# Editing a nanobody against a RelE/ParE family toxin

The nanobody covers a largely helical surface of a type II toxin-antitoxin system RelE/ParE family toxin, where hydrophobic side chains lie among charged residues and neighboring loops.

Target sequence: MIQSFGNKETEAVFKRQRTRRFGAFQKPALVKLLMLHAATRIEDLRVPPGNRLEALKGDRAGQYSIRINQQWRICFRFENGDAYDVEISDYH

Starting nanobody: EVQLVESGGGLVQPGRSLTLSCAASGFGASPLVVGWYRQAPGKQRELVAAIFQEDIKYADSVKGRFTISRDNAKNSIYLQMNSLRPEDTALYYCALILTGLREVRKNDGDYWGQGTQVTVSS

Computed backbone of the complex, before any changes:
């Protein structure tokens, strides 16, 4: 289950509130957040393969990401079936 | 990409049964709100049944006759329709609903299939 968000805008998407920053992809983002919220093991997020589940490295070691679209991903920590610091992030 | 593909419709006599299937992809095995809607000629689209985890809602007109279920392993959602009546004749749609289950009756789905026709005629 999602236990915390990295910013208020990501939390707003999860609460089905409209956002300026994420409005253009708010439905696909919400689909991915709901998948993350339902996941009990990190391996659940490998399906569908379009999630492009990735273990992050460097300064984000200990985090994962899943894809929303070509520009945007959701970054998070995942421990014991729970997700923390969930954040929609620009992927460059 | 979210995709929903309905199947199992057809022409049946009153009192008979059909099972509709919805093959879903693009959201894994996640327990999102999924529902069946129907639209009869000249009427607005209406909710038939919706499921979220173990929680289920039915339209009053189908309660006791229709059963919604899901198979997470197959990414499929089913509508078992028993004791069919001529008024059940409609185009049936599978939908992914991103609002909560409690709001599902007021909301159009967010993603839709193309629909499968059910015709109940003597």
């Amino acid at each position: 289950m999602i236990q915390s968000f990295g910013n208020k805008e990501t939390e707003a998407v999860f609460k089905r509130q409209r956002t300026r920053r994420f409005g253009a992809f708010q439905k696909p983002a919400l689909v991915k957040l709901l998948m993350l919220h339902a996941a009990t093991r990190i391996e659940d997020l490998r399906v569908p393969p379009g999630n492009r589940l990735e273990a992050l490295k460097g300064d984000r070691a200990g985090q994962y990401s899943i894809r929303i679209n070509q520009q945007w991903r959701i970054c998070f920590r995942f421990e014991n079936g729970d997700a923390y610091d969930v954040e929609i992030s620009d992927y460059h | 990409e979210v995709q929903l593909v309905e199947s199992g419709g057809g022409l049946v006599q009153p009192g008979r049964s059909l099972t509709l299937s919805c093959a879903a992809s693009g959201f894994g095995a996640s327990p999102l709100v999924v529902g069946w809607y129907r639209q009869a000629p000249g009427k607005q689209r209406e909710l038939v049944a919706a499921i979220f985890q173990e929680d289920i809602k039915y339209a009053d007109s189908v309660k006791g006759r229709f059963t919604i279920s899901r198979d997470n392993a197959k990414n499929s959602i089913y509508l078992q329709m028993n004791s069919l009546r001529p008024e059940d004749t409609a185009l049936y749609y599978c939908a992914l609903i991103l609002t909560g289950l409690r709001e599902v009756r007021k909301n159009d789905g967010d993603y839709w299939g193309q629909g499968t026709q059910v015709t109940v005629s003597s």

Numbering runs sequentially along each chain and follows no antibody scheme. At the start, S30, P31 and L32 in the binder's CDR1 rest on target M35, A38 and L34, respectively. CDR3 residues L98, D110 and Y111 cover the target around K27 and V31, and framework V2 also touches target V31.

The structures, like every gain, loss or unchanged result described here, are computed and not measured. Each mutant is compared with the template, the best design so far, from which it is made. All edits are to the binder.

## Y111M

Methionine replaces CDR3 Y111, which lies against target V31. The edit is expected to reduce affinity and is dropped. No reliable binding pose emerges, but a flexible chain may cover the valine less well than a ring.

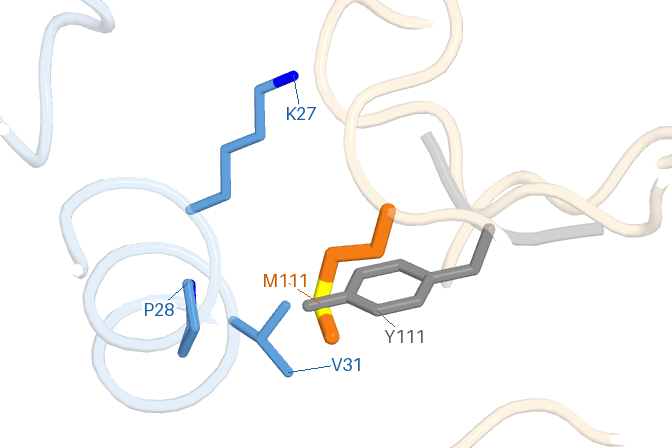
Y111M near target K27, P28 and V31, with the old side chain gray, the new one orange and target residues blue. In every panel, a dashed line is a polar contact in that particular model; the text follows the consensus of the predictions, so the two can differ.

## G26R/D110Q

CDR1 G26, which grazes target V31, M35 and P48, becomes arginine, while D110, salt-bridged to target K27, becomes glutamine. Predicted binding is weaker, and the template stands. The pose is uncertain, and the effect of added bulk cannot be separated from that of altered charge.

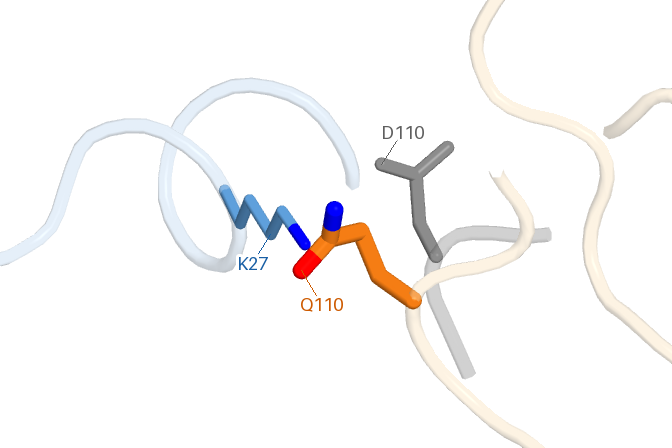
D110Q beside target K27, overlaid on the template's pose.

## P31D/L32Y

In CDR1, aspartate replaces the proline on target A38, and tyrosine replaces the leucine on target L34. The pair is predicted to impair binding and is not kept. The mutant cannot be placed confidently, though either a charge or a large ring might suit this nonpolar patch poorly.

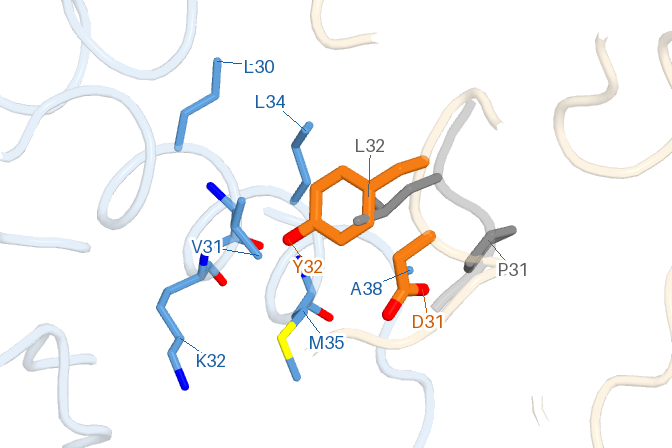
P31D/L32Y overlaid on the template's pose, near target V31, L34, M35 and A38.

## P31L

P31, in contact with target A38, now becomes leucine. This edit is predicted to boost binding greatly and enters the template.

L31 touches both M35 and A38 of the target. Binder L32 also gains target M35, and binder L98 gains target L34, although the salt bridge from D110 to target K27 disappears. Leucine's longer reach, perhaps with a freer backbone, probably seats the loop better on the hydrophobic helix.

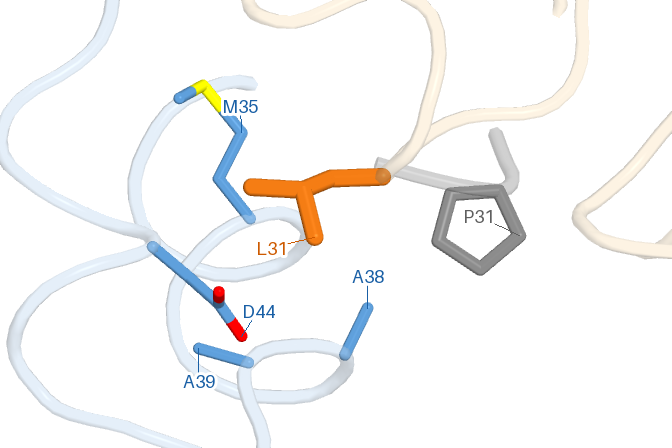
P31L with target M35, A38, A39 and D44.

## L31V/D110G

Valine shortens L31, which spans target M35 and A38, and glycine replaces D110, whose backbone hydrogen-bonds to target K27. Predicted binding is much weaker, so neither is retained. V31 in the binder reaches only target A38, and G110 scarcely meets target K27. Either loss could contribute.

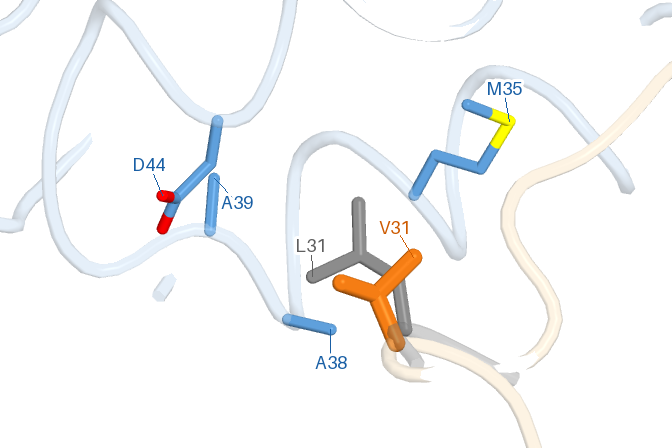
L31V with target M35, A38, A39 and D44.

## Q53K/K106D

CDR2 Q53, which just brushes target A38, becomes lysine, and CDR3 K106, with no stable target contact, becomes aspartate. Together they are expected to enhance affinity, and both are carried forward.

K53 lies against target A38 and hydrogen-bonds to its backbone, while binder L96 gains contact with target V31. Lysine can offer its amino group to a carbonyl exposed at a helix end. Since D106 has no lasting contact, K53 seems the likelier contributor, although the edits are not tested separately.

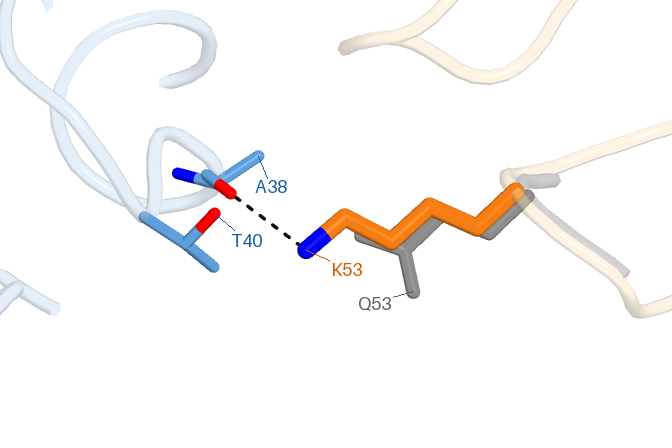
Q53K with target A38 and T40.

## F27T/L98I

Threonine replaces CDR1 F27, which skims target V31, M35 and P48. Isoleucine replaces L98, which nestles among target K27, L30, V31 and L34 and hydrogen-bonds through its backbone to target R16. The combination is predicted to diminish binding sharply and is discarded. No dependable pose results. Branching near the backbone might spoil the fit at 98, or losing the phenylalanine might reshape CDR1.

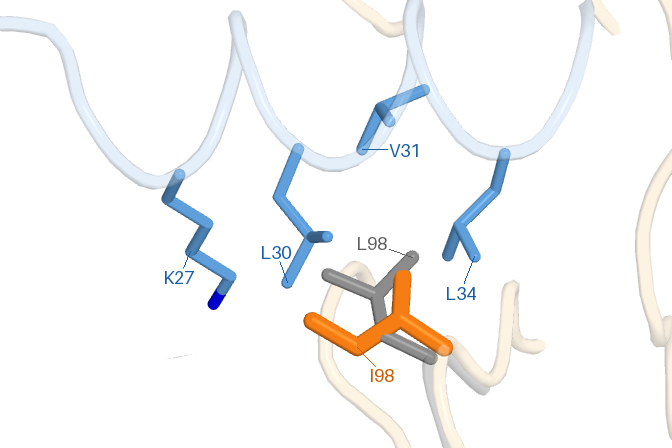
L98I with target K27, L30, V31 and L34.

## K53M

Methionine takes the place of K53, which touches target A38 and bonds to its backbone. Predicted binding is far weaker, so lysine stays. M53 still touches the alanine but makes no hydrogen bond, and binder F52 loses its own contact with that residue. A long side chain alone appears insufficient.

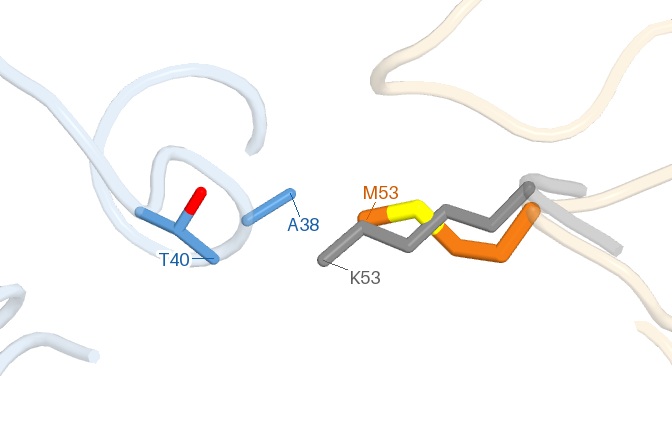
K53M with target A38 and T40.

## D110Q

D110, which rests against target K27 and makes a backbone hydrogen bond to it, becomes glutamine. The edit is predicted to impair binding and is set aside. Q110 keeps the bond but loses the packing, possibly because the longer side chain fits less comfortably.

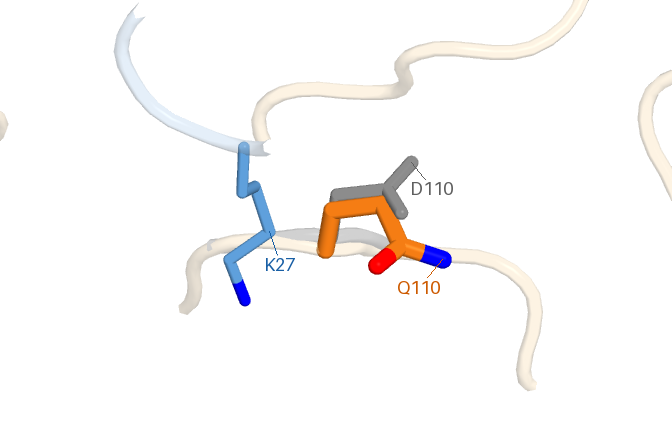
D110Q beside target K27.

## K53F

Phenylalanine replaces K53, the hydrogen-bond partner of target A38. This is expected to reduce affinity substantially, leaving the template unchanged. The pose is unresolved, but the ring cannot donate lysine's hydrogen bond, a plausible source of the loss.

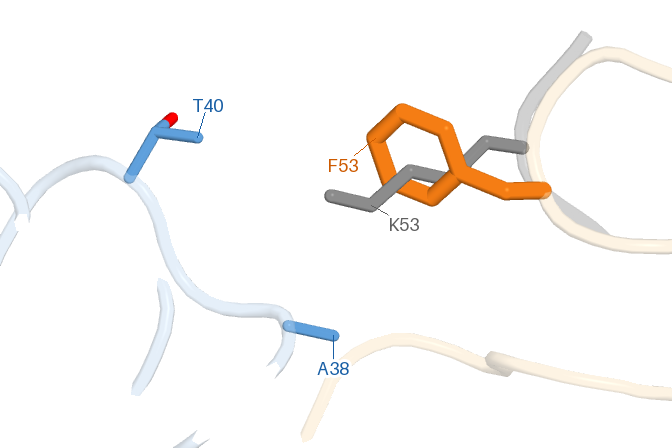
K53F overlaid on the template's pose, with target A38 and T40.

## L32Q

CDR1 L32, seated on target L34 and M35, becomes glutamine. Predicted binding is much weaker, and leucine remains. Q32 hydrogen-bonds to the backbone of target V31 but gives up both hydrophobic contacts. The new bond apparently cannot repay that loss and the cost of taking an amide out of water.

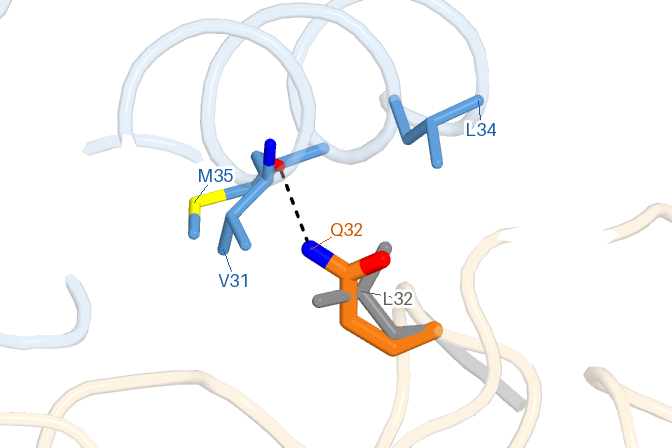
L32Q with target V31, L34 and M35.

## G28A

Alanine adds a methyl group to CDR1 G28, which only grazes target M35, V47 and P48. The edit is predicted to improve binding and joins the template. A28 settles against V47 in a target loop, probably extending the hydrophobic contact and perhaps also stiffening CDR1.

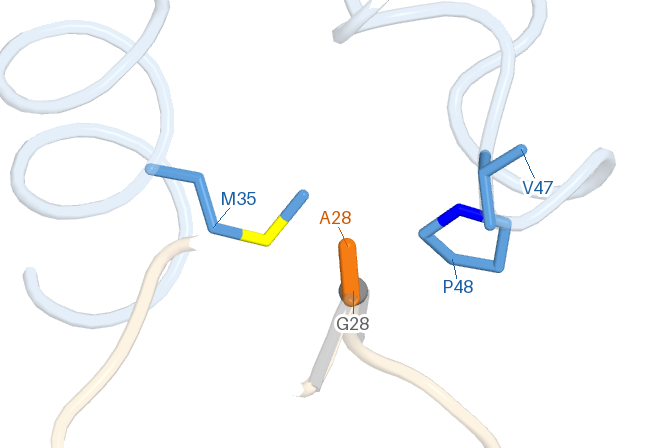
G28A with target M35, V47 and P48.

## D110S

Serine replaces D110, which is packed against and backbone-bonded to target K27. Predicted binding is essentially unchanged, and the template keeps aspartate. Like glutamine, serine retains only the backbone bond. Neither the charge nor the packing therefore seems essential, and the contacts do not explain why glutamine fares worse.

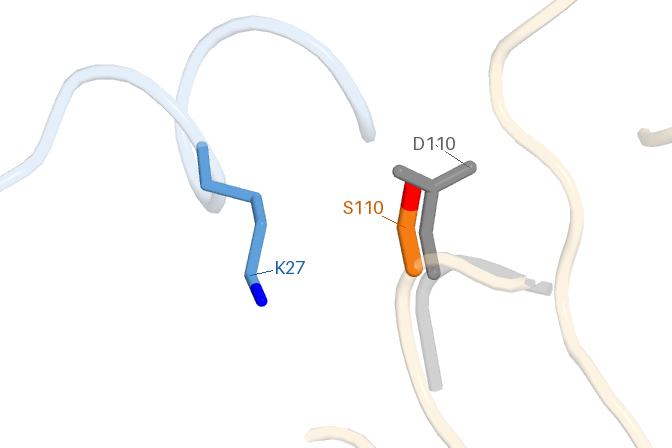
D110S beside target K27.

## K53H

K53, which lies on target A38 and bonds to its backbone, becomes histidine. The edit is predicted to diminish binding and is not adopted. H53 hardly reaches the alanine and is probably too short for the bond. Why it costs less than methionine is unclear from the contacts.

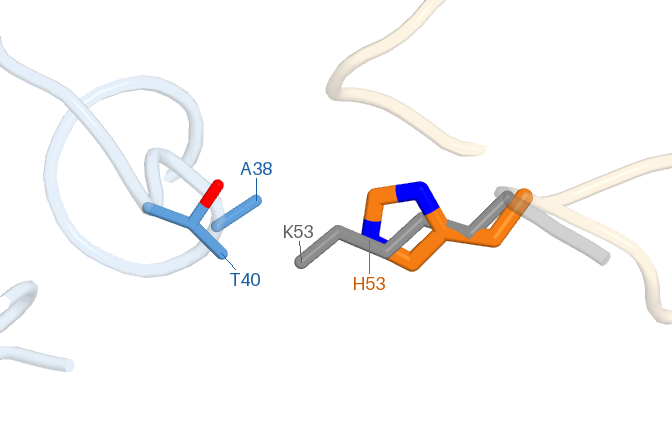
K53H with target A38 and T40.

## L32F

Phenylalanine replaces L32 on target L34 and M35. It is expected to reduce affinity greatly, so the template holds. F32 keeps both contacts and adds target V31. However, binder L31 loses a contact it has acquired with target D44, and target A38 loses both its contact with F52 and its hydrogen bond from K53. The larger ring may lever these binder residues away.

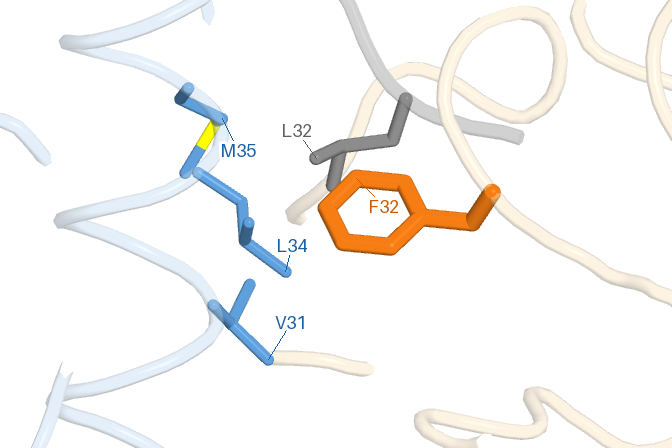
L32F with target V31, L34 and M35.

## A29V/R105G

CDR1 A29 becomes valine and CDR3 R105 becomes glycine, at positions without persistent target contact. Predicted binding is about the same, and neither edit is carried forward. The new residues also stay off the target, which probably explains the tolerance.

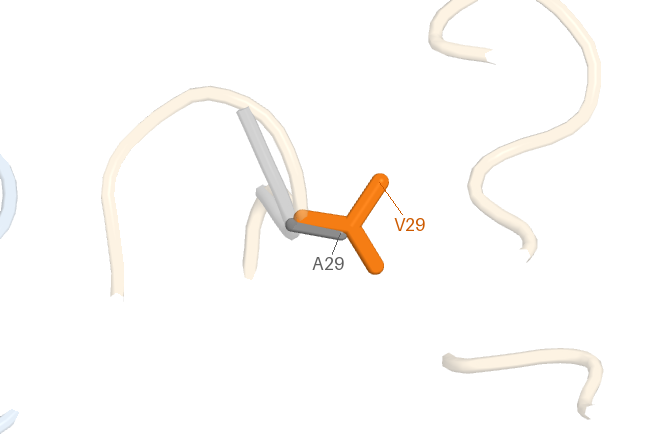
A29V, with no target residue close enough to draw.

## Y111Q

Glutamine replaces Y111, which now leans on target K27 and V31. This is predicted to impair binding severely, and tyrosine is retained. Q111 makes no lasting contact. Together with Y111M, this suggests that a broad ring suits the valine and the hydrocarbon stem of the lysine.

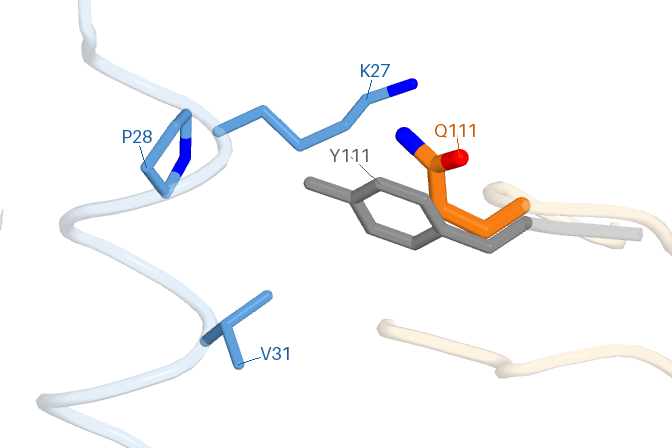
Y111Q with target K27, P28 and V31.

## V33P

Proline replaces CDR1 V33, which has no stable contact with the target. Predicted binding is weaker, so valine stays. P33 makes no steady contact either. Binder V2 gains target V31, but binder L31 and F52 lose target D44 and A38, respectively. Proline's constrained backbone may shift the neighboring loops.

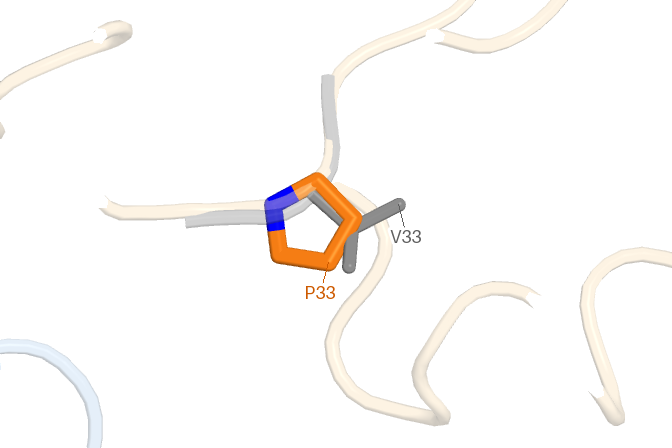
V33P, with no target residue close enough to draw.

## G28A/P31L/Q53K/K106D

The best design overall carries these four edits. Its predicted binding is far stronger than that of the start, and its interface is modelled with confidence.

Final nanobody: EVQLVESGGGLVQPGRSLTLSCAASGFAASLLVVGWYRQAPGKQRELVAAIFKEDIKYADSVKGRFTISRDNAKNSIYLQMNSLRPEDTALYYCALILTGLREVRDNDGDYWGQGTQVTVSS

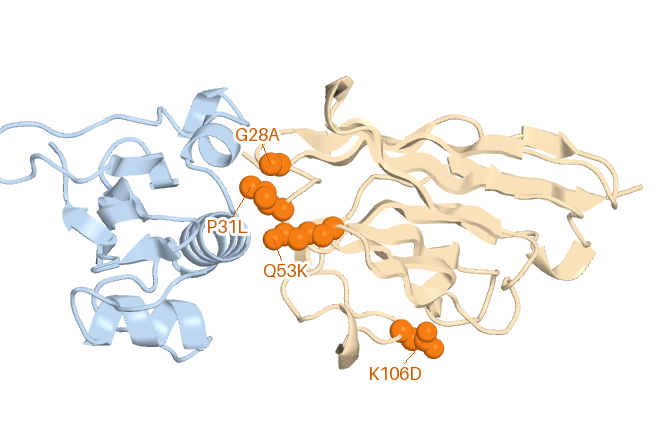
The final complex, with the target pale blue, the binder pale orange and the G28A/P31L/Q53K/K106D side chains as orange spheres.

The predictions favor closely fitting hydrophobic side chains along the target helix. In CDR1, this means leucine at 31 over target M35, A38 and D44, leucine at 32 over target L34 and M35, and alanine at 28 against the nearby target V47. In CDR2, F52 touches target A38, and lysine is preferred at 53, where it can bond to that residue's backbone.

In CDR3, the models favor tyrosine at 111 over target K27 and V31. L98 covers target L30, V31 and L34 and bonds through its backbone to target R16, although it is never edited alone. Position 110 accepts aspartate or serine, each keeping a backbone bond to target K27.

The predictions argue against a polar or bulky aromatic residue at 32, proline at 33, glutamine at 110, removal of the ring at 111, and side chains at 53 that cannot make the hydrogen bond.